# Substitutions in an antibody Fv against cold-shock protein

Target, cold-shock protein: MAKGTVDFFHERKGYGFIATDDADDDVFFHMEDIEGPDLEEGQDVEFDIDDAPKGPRASNLSRQ

Starting Fv, with VH and VL each numbered sequentially: VH: QVQLVQSGAEVKKPGASVKVSCKASGYTFGFSQMHWVRQAPGQGLEWMGYISSVMDYLKYAQNFQDRVTMTRDTSISTAYMELSRLRSDDTAVYYCARTIKISGGMRVIAYWGQGTTVTVSS VL: DIVMSQSPSSLSASVGDRVTITCKSSQSLTGSNSGRNRLAWYQQKPGKSPKLLIYWASTRESGVPDRFSGSGSGTDFTLTISSLQPEDFATYYCQQFMSGYTFGQGTKLEIK

In silico complex, binder last:
């Protein structure tokens, strides 16, 4: 499982980016990817990194 | 090595808009964010927001949300900040600044442009 | 937005003095699991752009002299200069990077 911090979250559109040492780029997430409690900017998280057409994407995303 | 060069000083009347440019050179690839920070005469630093250099997302400071627009043109490695409906208290030096990555993948502002003086007077 | 407050607003000191500048945030800057504090310190000399001194509350940026140190956690943070040099007379800013990148109002350090 990768570790990171929510760096940006567009609440109205329901997507964001995770800052992490476990990828070269920030990792995209959608609110559908969140397991358990909701997230906010600054939240430490754990997740899996999936390859996706637009770049790395989080899955199994939860608060750390 | 990394240099941020900003456009020249501007004098504007209240109600007008100003657009400041910031050209990056020496290193332009992009996981950085381009930030804009202003400083009124004799006053402190005021963060205005940032735009991602790669992805099309941005965040504005709440005080500027209604009046600021940040854009970029990656083909010429240039970021722009436009402030509309200017008033006299918008008189300031406007800095562009870019981040470096630190541990945990977080970002901190580390490289600054030379600043652009914008004067708003009637 | 997270509000940052610095104290004092200004301070006079002599070369060789030890000075302390404080910074307070409106909410905790501590990571819930990592324990790291999302706070940076900057130095700005008149007519110049700011210079990064410290990030993660206590980590010195490369090239920053070890007389500069940062400490604190949660909402309360301190920058200490252990023995002032002539080049240290400047304005100092704290900055949070937990959500957005807001600055404190600054502390002007003047020669006595």

All structures and binding outcomes here were predicted by computation, and none was measured in an experiment.

1. The first mutant combined M to N at VH position 106 with R to L at VL position 38. The methionine had rested against target T5, while the arginine had hydrogen-bonded to T5 and formed a salt bridge with target D44. The pair was predicted to be strongly deleterious, and the starting design remained the parent. No reliable bound structure emerged, and the loss could not be assigned to either substitution.

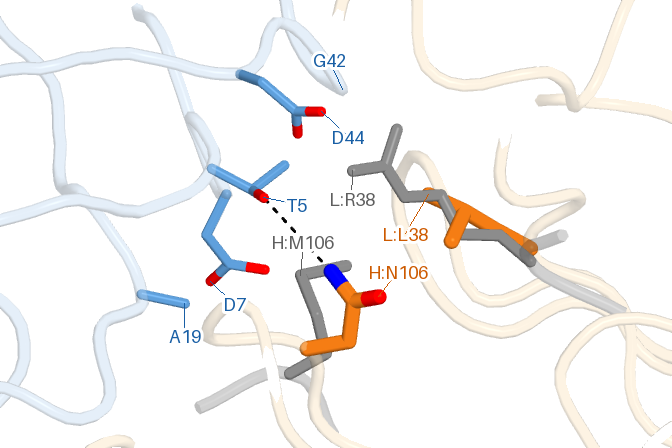
VL R38L and VH M106N near target T5, D7 and D44, with old side chains gray, new ones orange and target residues blue. The close-ups each come from a single predicted structure, whose polar contacts are dashed; the text goes by what most predictions agree on, which may be fewer bonds.

2. R to F at VL position 38 replaced the arginine that had bonded to target T5 and D44. This was predicted to be beneficial, and the mutant became the parent. The ring lay against T5, VH M106 gained contact with target D7 and A19, and VL N33 settled against D44. Covering the threonine's methyl group with an aromatic ring probably outweighed the lost polar bonds.

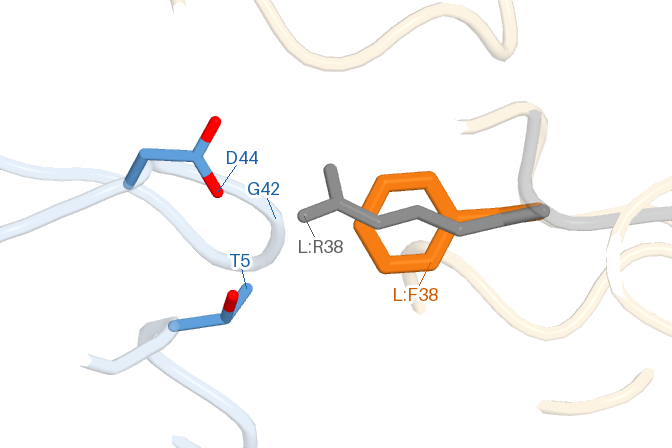
VL R38F beside target T5, G42 and D44.

3. F to N at VL position 38 exchanged the ring on target T5 for a small amide. A large predicted loss followed, so phenylalanine stayed. The complex could not be modelled with confidence, but asparagine was plausibly too short to provide either the ring's cover or the arginine's reach to target D44.

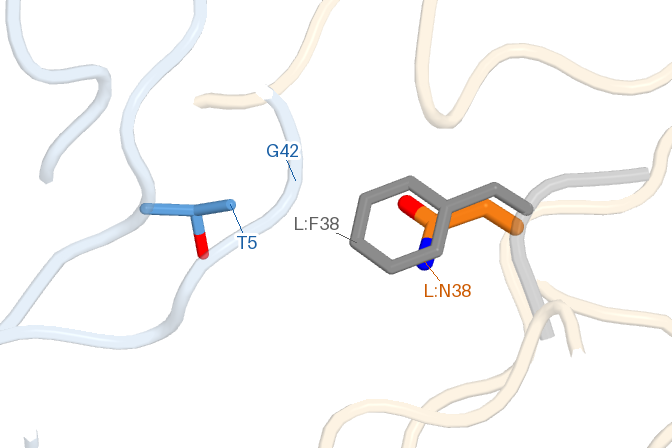
VL F38N beside target T5 and G42.

4. N to D at VL position 33 altered a residue that had touched target D44 and Q64, hydrogen-bonding to Q64 and, through its backbone, to D44. The substitution was predicted to be deleterious and was dropped. Those contacts all survived, and VH K59 gained one with target F8, so lost contacts did not explain the result. Repulsion between the new carboxylate and D44 was a possible cause.

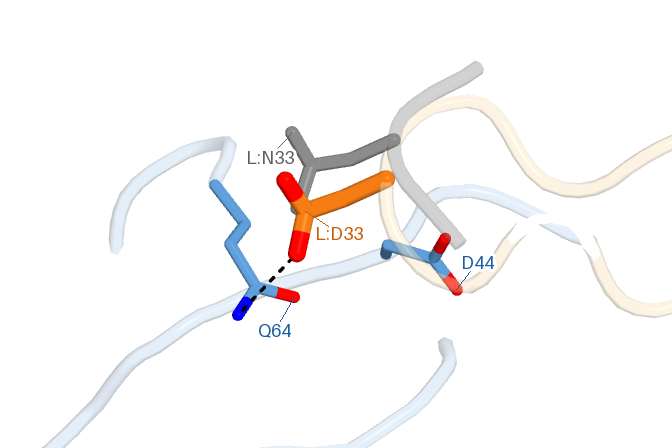
VL N33D with target D44 and Q64.

5. M to S at VH position 106 shortened a side chain that had stretched across target T5, D7 and A19. The predicted loss was large, and the parent was kept. No dependable binding arrangement was found. Serine probably could not span this patch of strands, a shortcoming that asparagine in mutant 1 may have shared.

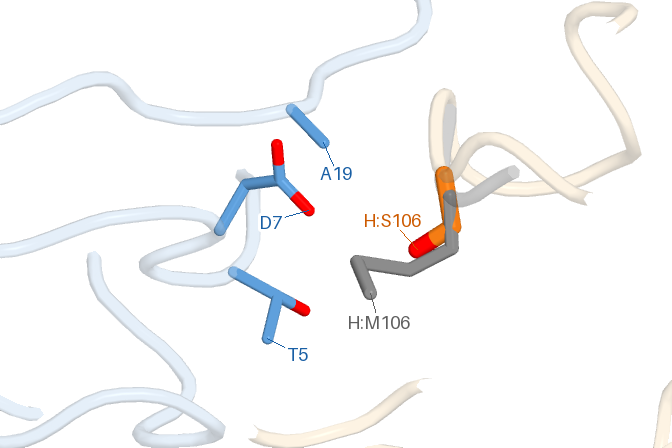
VH M106S with target T5, D7 and A19.

6. Y to R at VH position 57 came with S to D at VH position 103. The tyrosine had lain against target F8 and F17, whereas the serine had only grazed target D21. Together they were predicted to be strongly deleterious, and neither was kept. VH R57 still met both rings and added a salt bridge to target D26, while VH D103 stayed at the fringe of D21. VL N33 lost its hydrogen bond to target Q64, whose backbone bonded to VL S32. Poorer aromatic packing or the meeting of two acids could have been responsible.

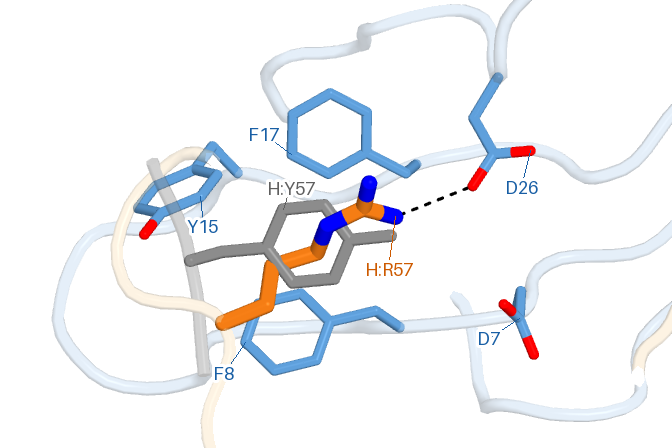
VH Y57R among target F8, F17 and D26.

7. This mutant carried M to F at VH position 55 and G to Y at VL position 31. The methionine had contacted target F17, and the glycine had brushed target D44. The result was a large predicted loss, leaving the parent unchanged. The Fv could not be placed reliably on the target. Either new ring might have crowded the interface.

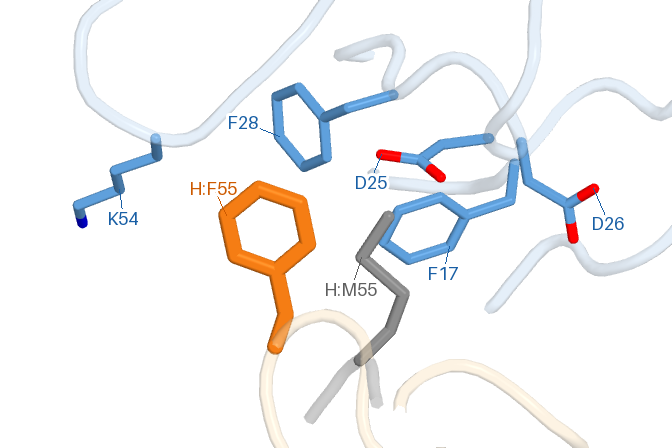
VH M55F, overlaid on the parent's pose, near target F17, D26 and F28.

8. F to R at VH position 31 was paired with Y to W at VH position 57. The phenylalanine had leaned on target D25, and the tyrosine on target F8 and F17. The combination was predicted to be strongly deleterious and was set aside. VH R31 formed a salt bridge with D25, and VH W57 touched target Y15 as well as F8 and F17, but VH R107 lost its salt bridge to target D7. The larger indole may have disturbed its neighbours, although this mutant did not isolate its effect.

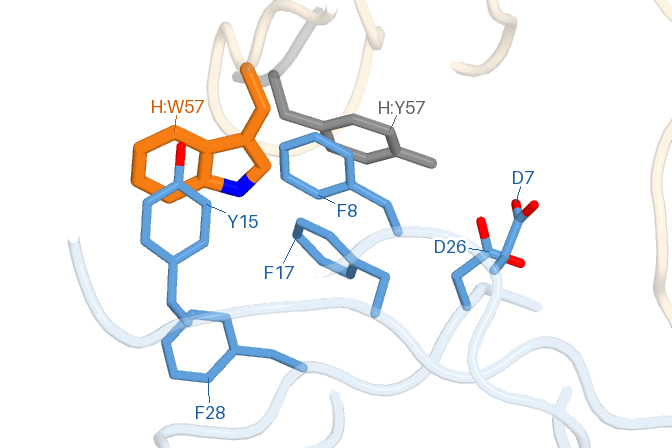
VH Y57W among target D7, F8, Y15 and F17.

9. Y to M at VH position 57 and K to Y at VH position 59 replaced, respectively, the ring against target F8 and F17 and the lysine paired with target E41. A large predicted loss left the parent in place. Without a trustworthy model of the complex, the missing ring at VH 57 and the missing charge at VH 59 were both plausible causes.

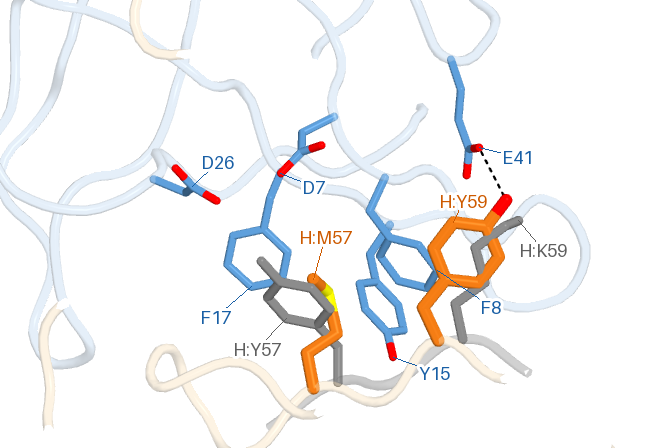
VH Y57M and K59Y near target F8, F17 and E41.

10. M to V at VH position 55 accompanied G to T at VH position 105. The methionine had touched target F17, and the glycine's backbone had hydrogen-bonded to target D21. This pair was predicted to be strongly deleterious and was discarded. Its bound structure was uncertain. Valine may have fallen short of F17, or branched threonine may have resisted a loop shape that glycine allowed.

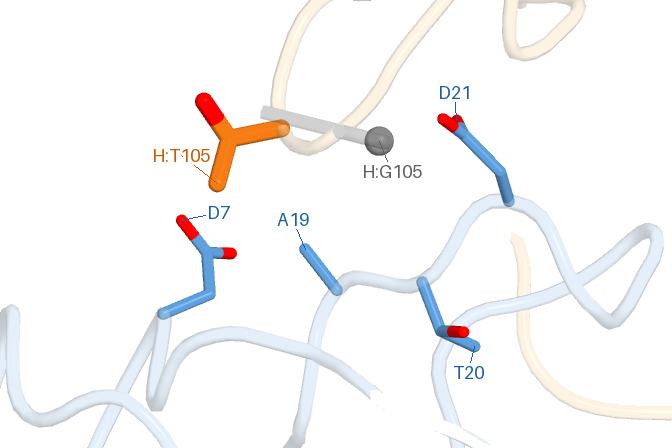
VH G105T near target A19, T20 and D21.

11. L to S at VH position 58 was combined with G to Y at VL position 31. The old residues had made only glancing contact with target F8 and D44, respectively. The predicted loss was large, and neither substitution was retained. No convincing complex was obtained. Sharing VL Y31 with mutant 7 cast suspicion on bulk at that position, though the tyrosine was never tested alone.

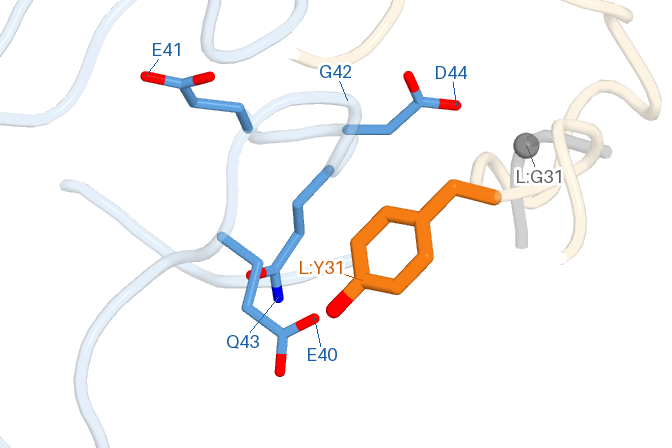
VL G31Y near target E41, G42, Q43 and D44.

12. Q to K at VH position 33 came with G to N at VL position 100. The glutamine had hydrogen-bonded to target D7, and the glycine had skimmed target E41. The mutant was predicted to be deleterious, so the parent stood. VH K33 formed a salt bridge with D7 while VH R107 lost its own, suggesting competition for the same carboxylate. VL N100 remained peripheral, though its influence could not be excluded. New contacts from VH K59 to target F8 and from VH K101 to the backbone of target A23 apparently did not compensate.

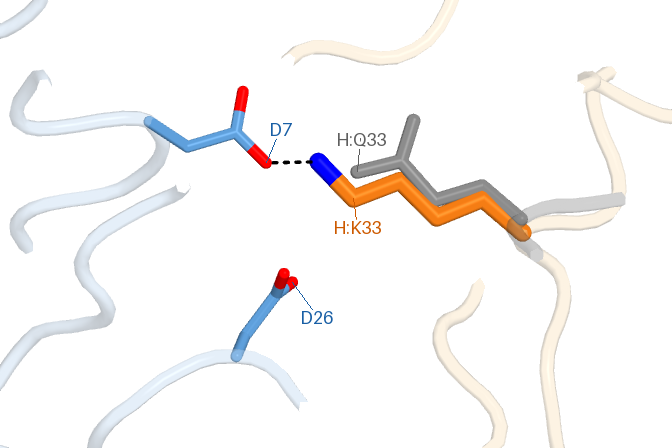
VH Q33K with target D7 and D26.

13. V to P at VH position 54 changed a residue with no consistent target contact. It was predicted to be beneficial and was carried forward. Proline made no lasting contact either, while VH F31 gained one with target D26 and VH R107 lost its salt bridge to target D7. These shifts offered no clear explanation. Proline may have stiffened CDR-H2 in a suitable shape.

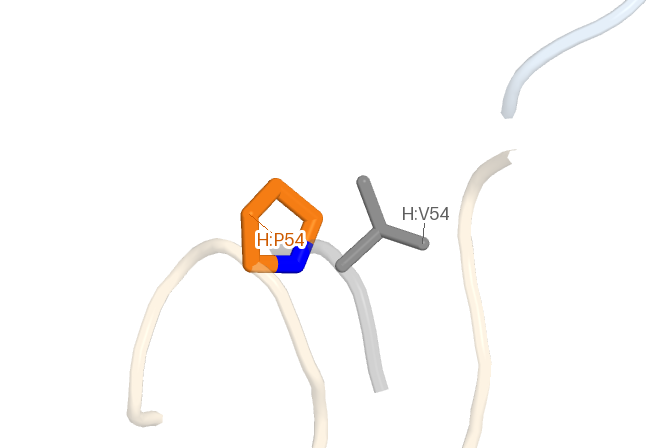
VH V54P, with no target residue near enough to be drawn.

14. F to K at VH position 31 was joined by N to S at VL position 33. In this parent, the phenylalanine had rested on target F17 and D26, and the asparagine had touched and hydrogen-bonded to target D44 and Q64. A predicted gain made this mutant the parent. VH K31 formed a salt bridge with target D25, and VL S33 kept the packing and the backbone bond to D44 without the hydrogen bond to Q64. VH G104 gained a backbone-to-backbone bond with target T20, and VH R107 recovered its bridge to target D7. Lysine plausibly suited the acidic loop, but neither substitution could be credited alone.

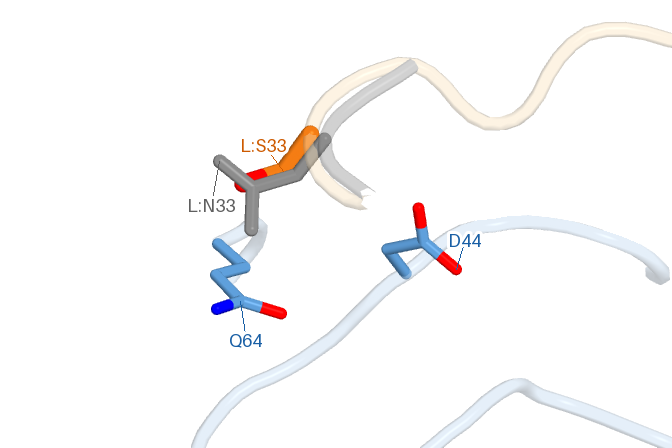
VL N33S with target D44 and Q64.

15. I to V at VH position 102 and G to R at VH position 105 both lay near target D21, which the isoleucine had scarcely reached and the glycine had hydrogen-bonded through its backbone. They were predicted to be strongly deleterious and were not kept. The modelled placement was unreliable. As in mutant 10, losing the glycine may have distorted CDR-H3, although a second substitution was present each time.

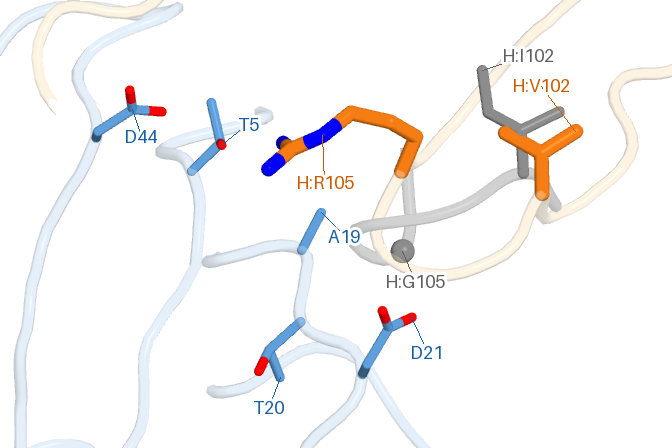
VH G105R and I102V, overlaid on the parent's pose, near target A19, T20 and D21.

16. Y to W at VH position 57, now alone, enlarged the ring lying against target F8 and F17. It brought a predicted loss, and tyrosine was retained. Tryptophan touched the same residues, so the contacts left the result unexplained. Tyrosine's size and hydroxyl may have better suited an aromatic patch bordered by acids.

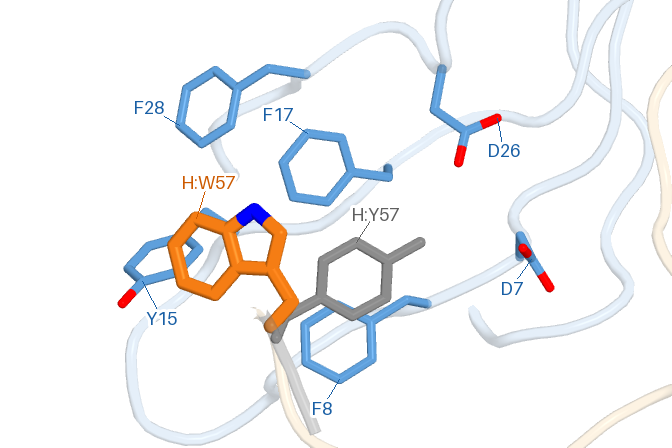
VH Y57W among target D7, F8, F17 and D26.

17. M to R at VH position 106 was paired with R to K at VH position 107. The methionine had covered target T5, D7 and A19, and the arginine had formed salt bridges with target D7 and D26. The pair was predicted to be beneficial and was kept. VH R106 still lay along D7 and A19, adding a salt bridge to D7 and hydrogen bonds to T5 and the backbone of target V6. VH K107 preserved the bridges at its position. Elsewhere, VH K31 switched from target D25 to D24, VH S53 bonded to D25, VH P54 met D26, and VL S32 lost a hydrogen bond to target Q43. Arginine probably combined methionine's reach with a complementary charge, though the substitutions were not tested separately.

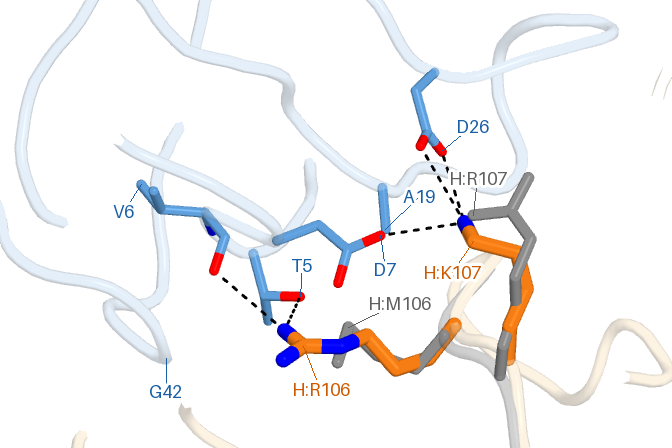
VH M106R and R107K with target T5, V6, D7, A19 and D26.

Mutant 17 was the best design overall, with a large predicted gain over the start. It carried VH K31, P54, R106 and K107, together with VL S33 and F38.

Final sequence: VH: QVQLVQSGAEVKKPGASVKVSCKASGYTFGKSQMHWVRQAPGQGLEWMGYISSPMDYLKYAQNFQDRVTMTRDTSISTAYMELSRLRSDDTAVYYCARTIKISGGRKVIAYWGQGTTVTVSS VL: DIVMSQSPSSLSASVGDRVTITCKSSQSLTGSSSGRNFLAWYQQKPGKSPKLLIYWASTRESGVPDRFSGSGSGTDFTLTISSLQPEDFATYYCQQFMSGYTFGQGTKLEIK

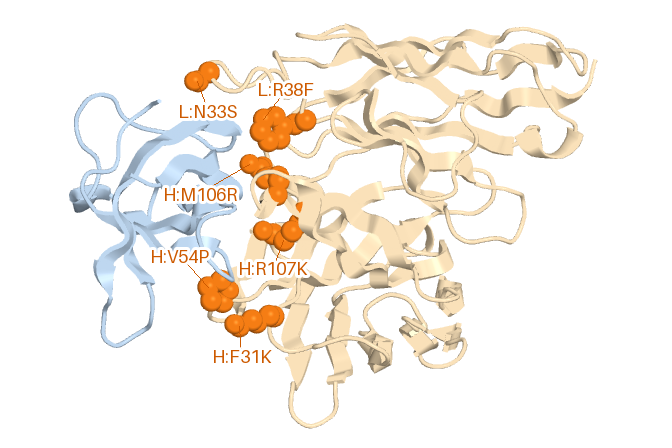
The final complex, with the target pale blue, the Fv pale orange and side chains differing from the start as orange spheres.

The predictions favored positive side chains spread across the target's acidic surface: VH K31 at target D24 or D25, VH K59 at target E41, VH R106 at target D7, and VH K107 at target D7 and D26. They also favored a long side chain at VH 106 and aromatic packing, with VH Y57 on target F8 and F17, supported by VH M55, and VL F38 on target T5. Small residues supplied backbone hydrogen bonds in the best model, from VH G104 and G105 to target D21 and from VL S32 through S34 to target D44. Proline was preferred to valine at VH 54.

Single substitutions argued against short polar residues at VH 106 or VL 38, an acid at VL 33, and tryptophan at VH 57. Paired substitutions argued, less conclusively, against replacing VH G105 or M55, putting a large ring at VL 31, or adding lysine at VH 33. A new salt bridge did not guarantee a predicted gain, and added positive charge was favored only in mutants that also kept VH Y57 and the loop glycines.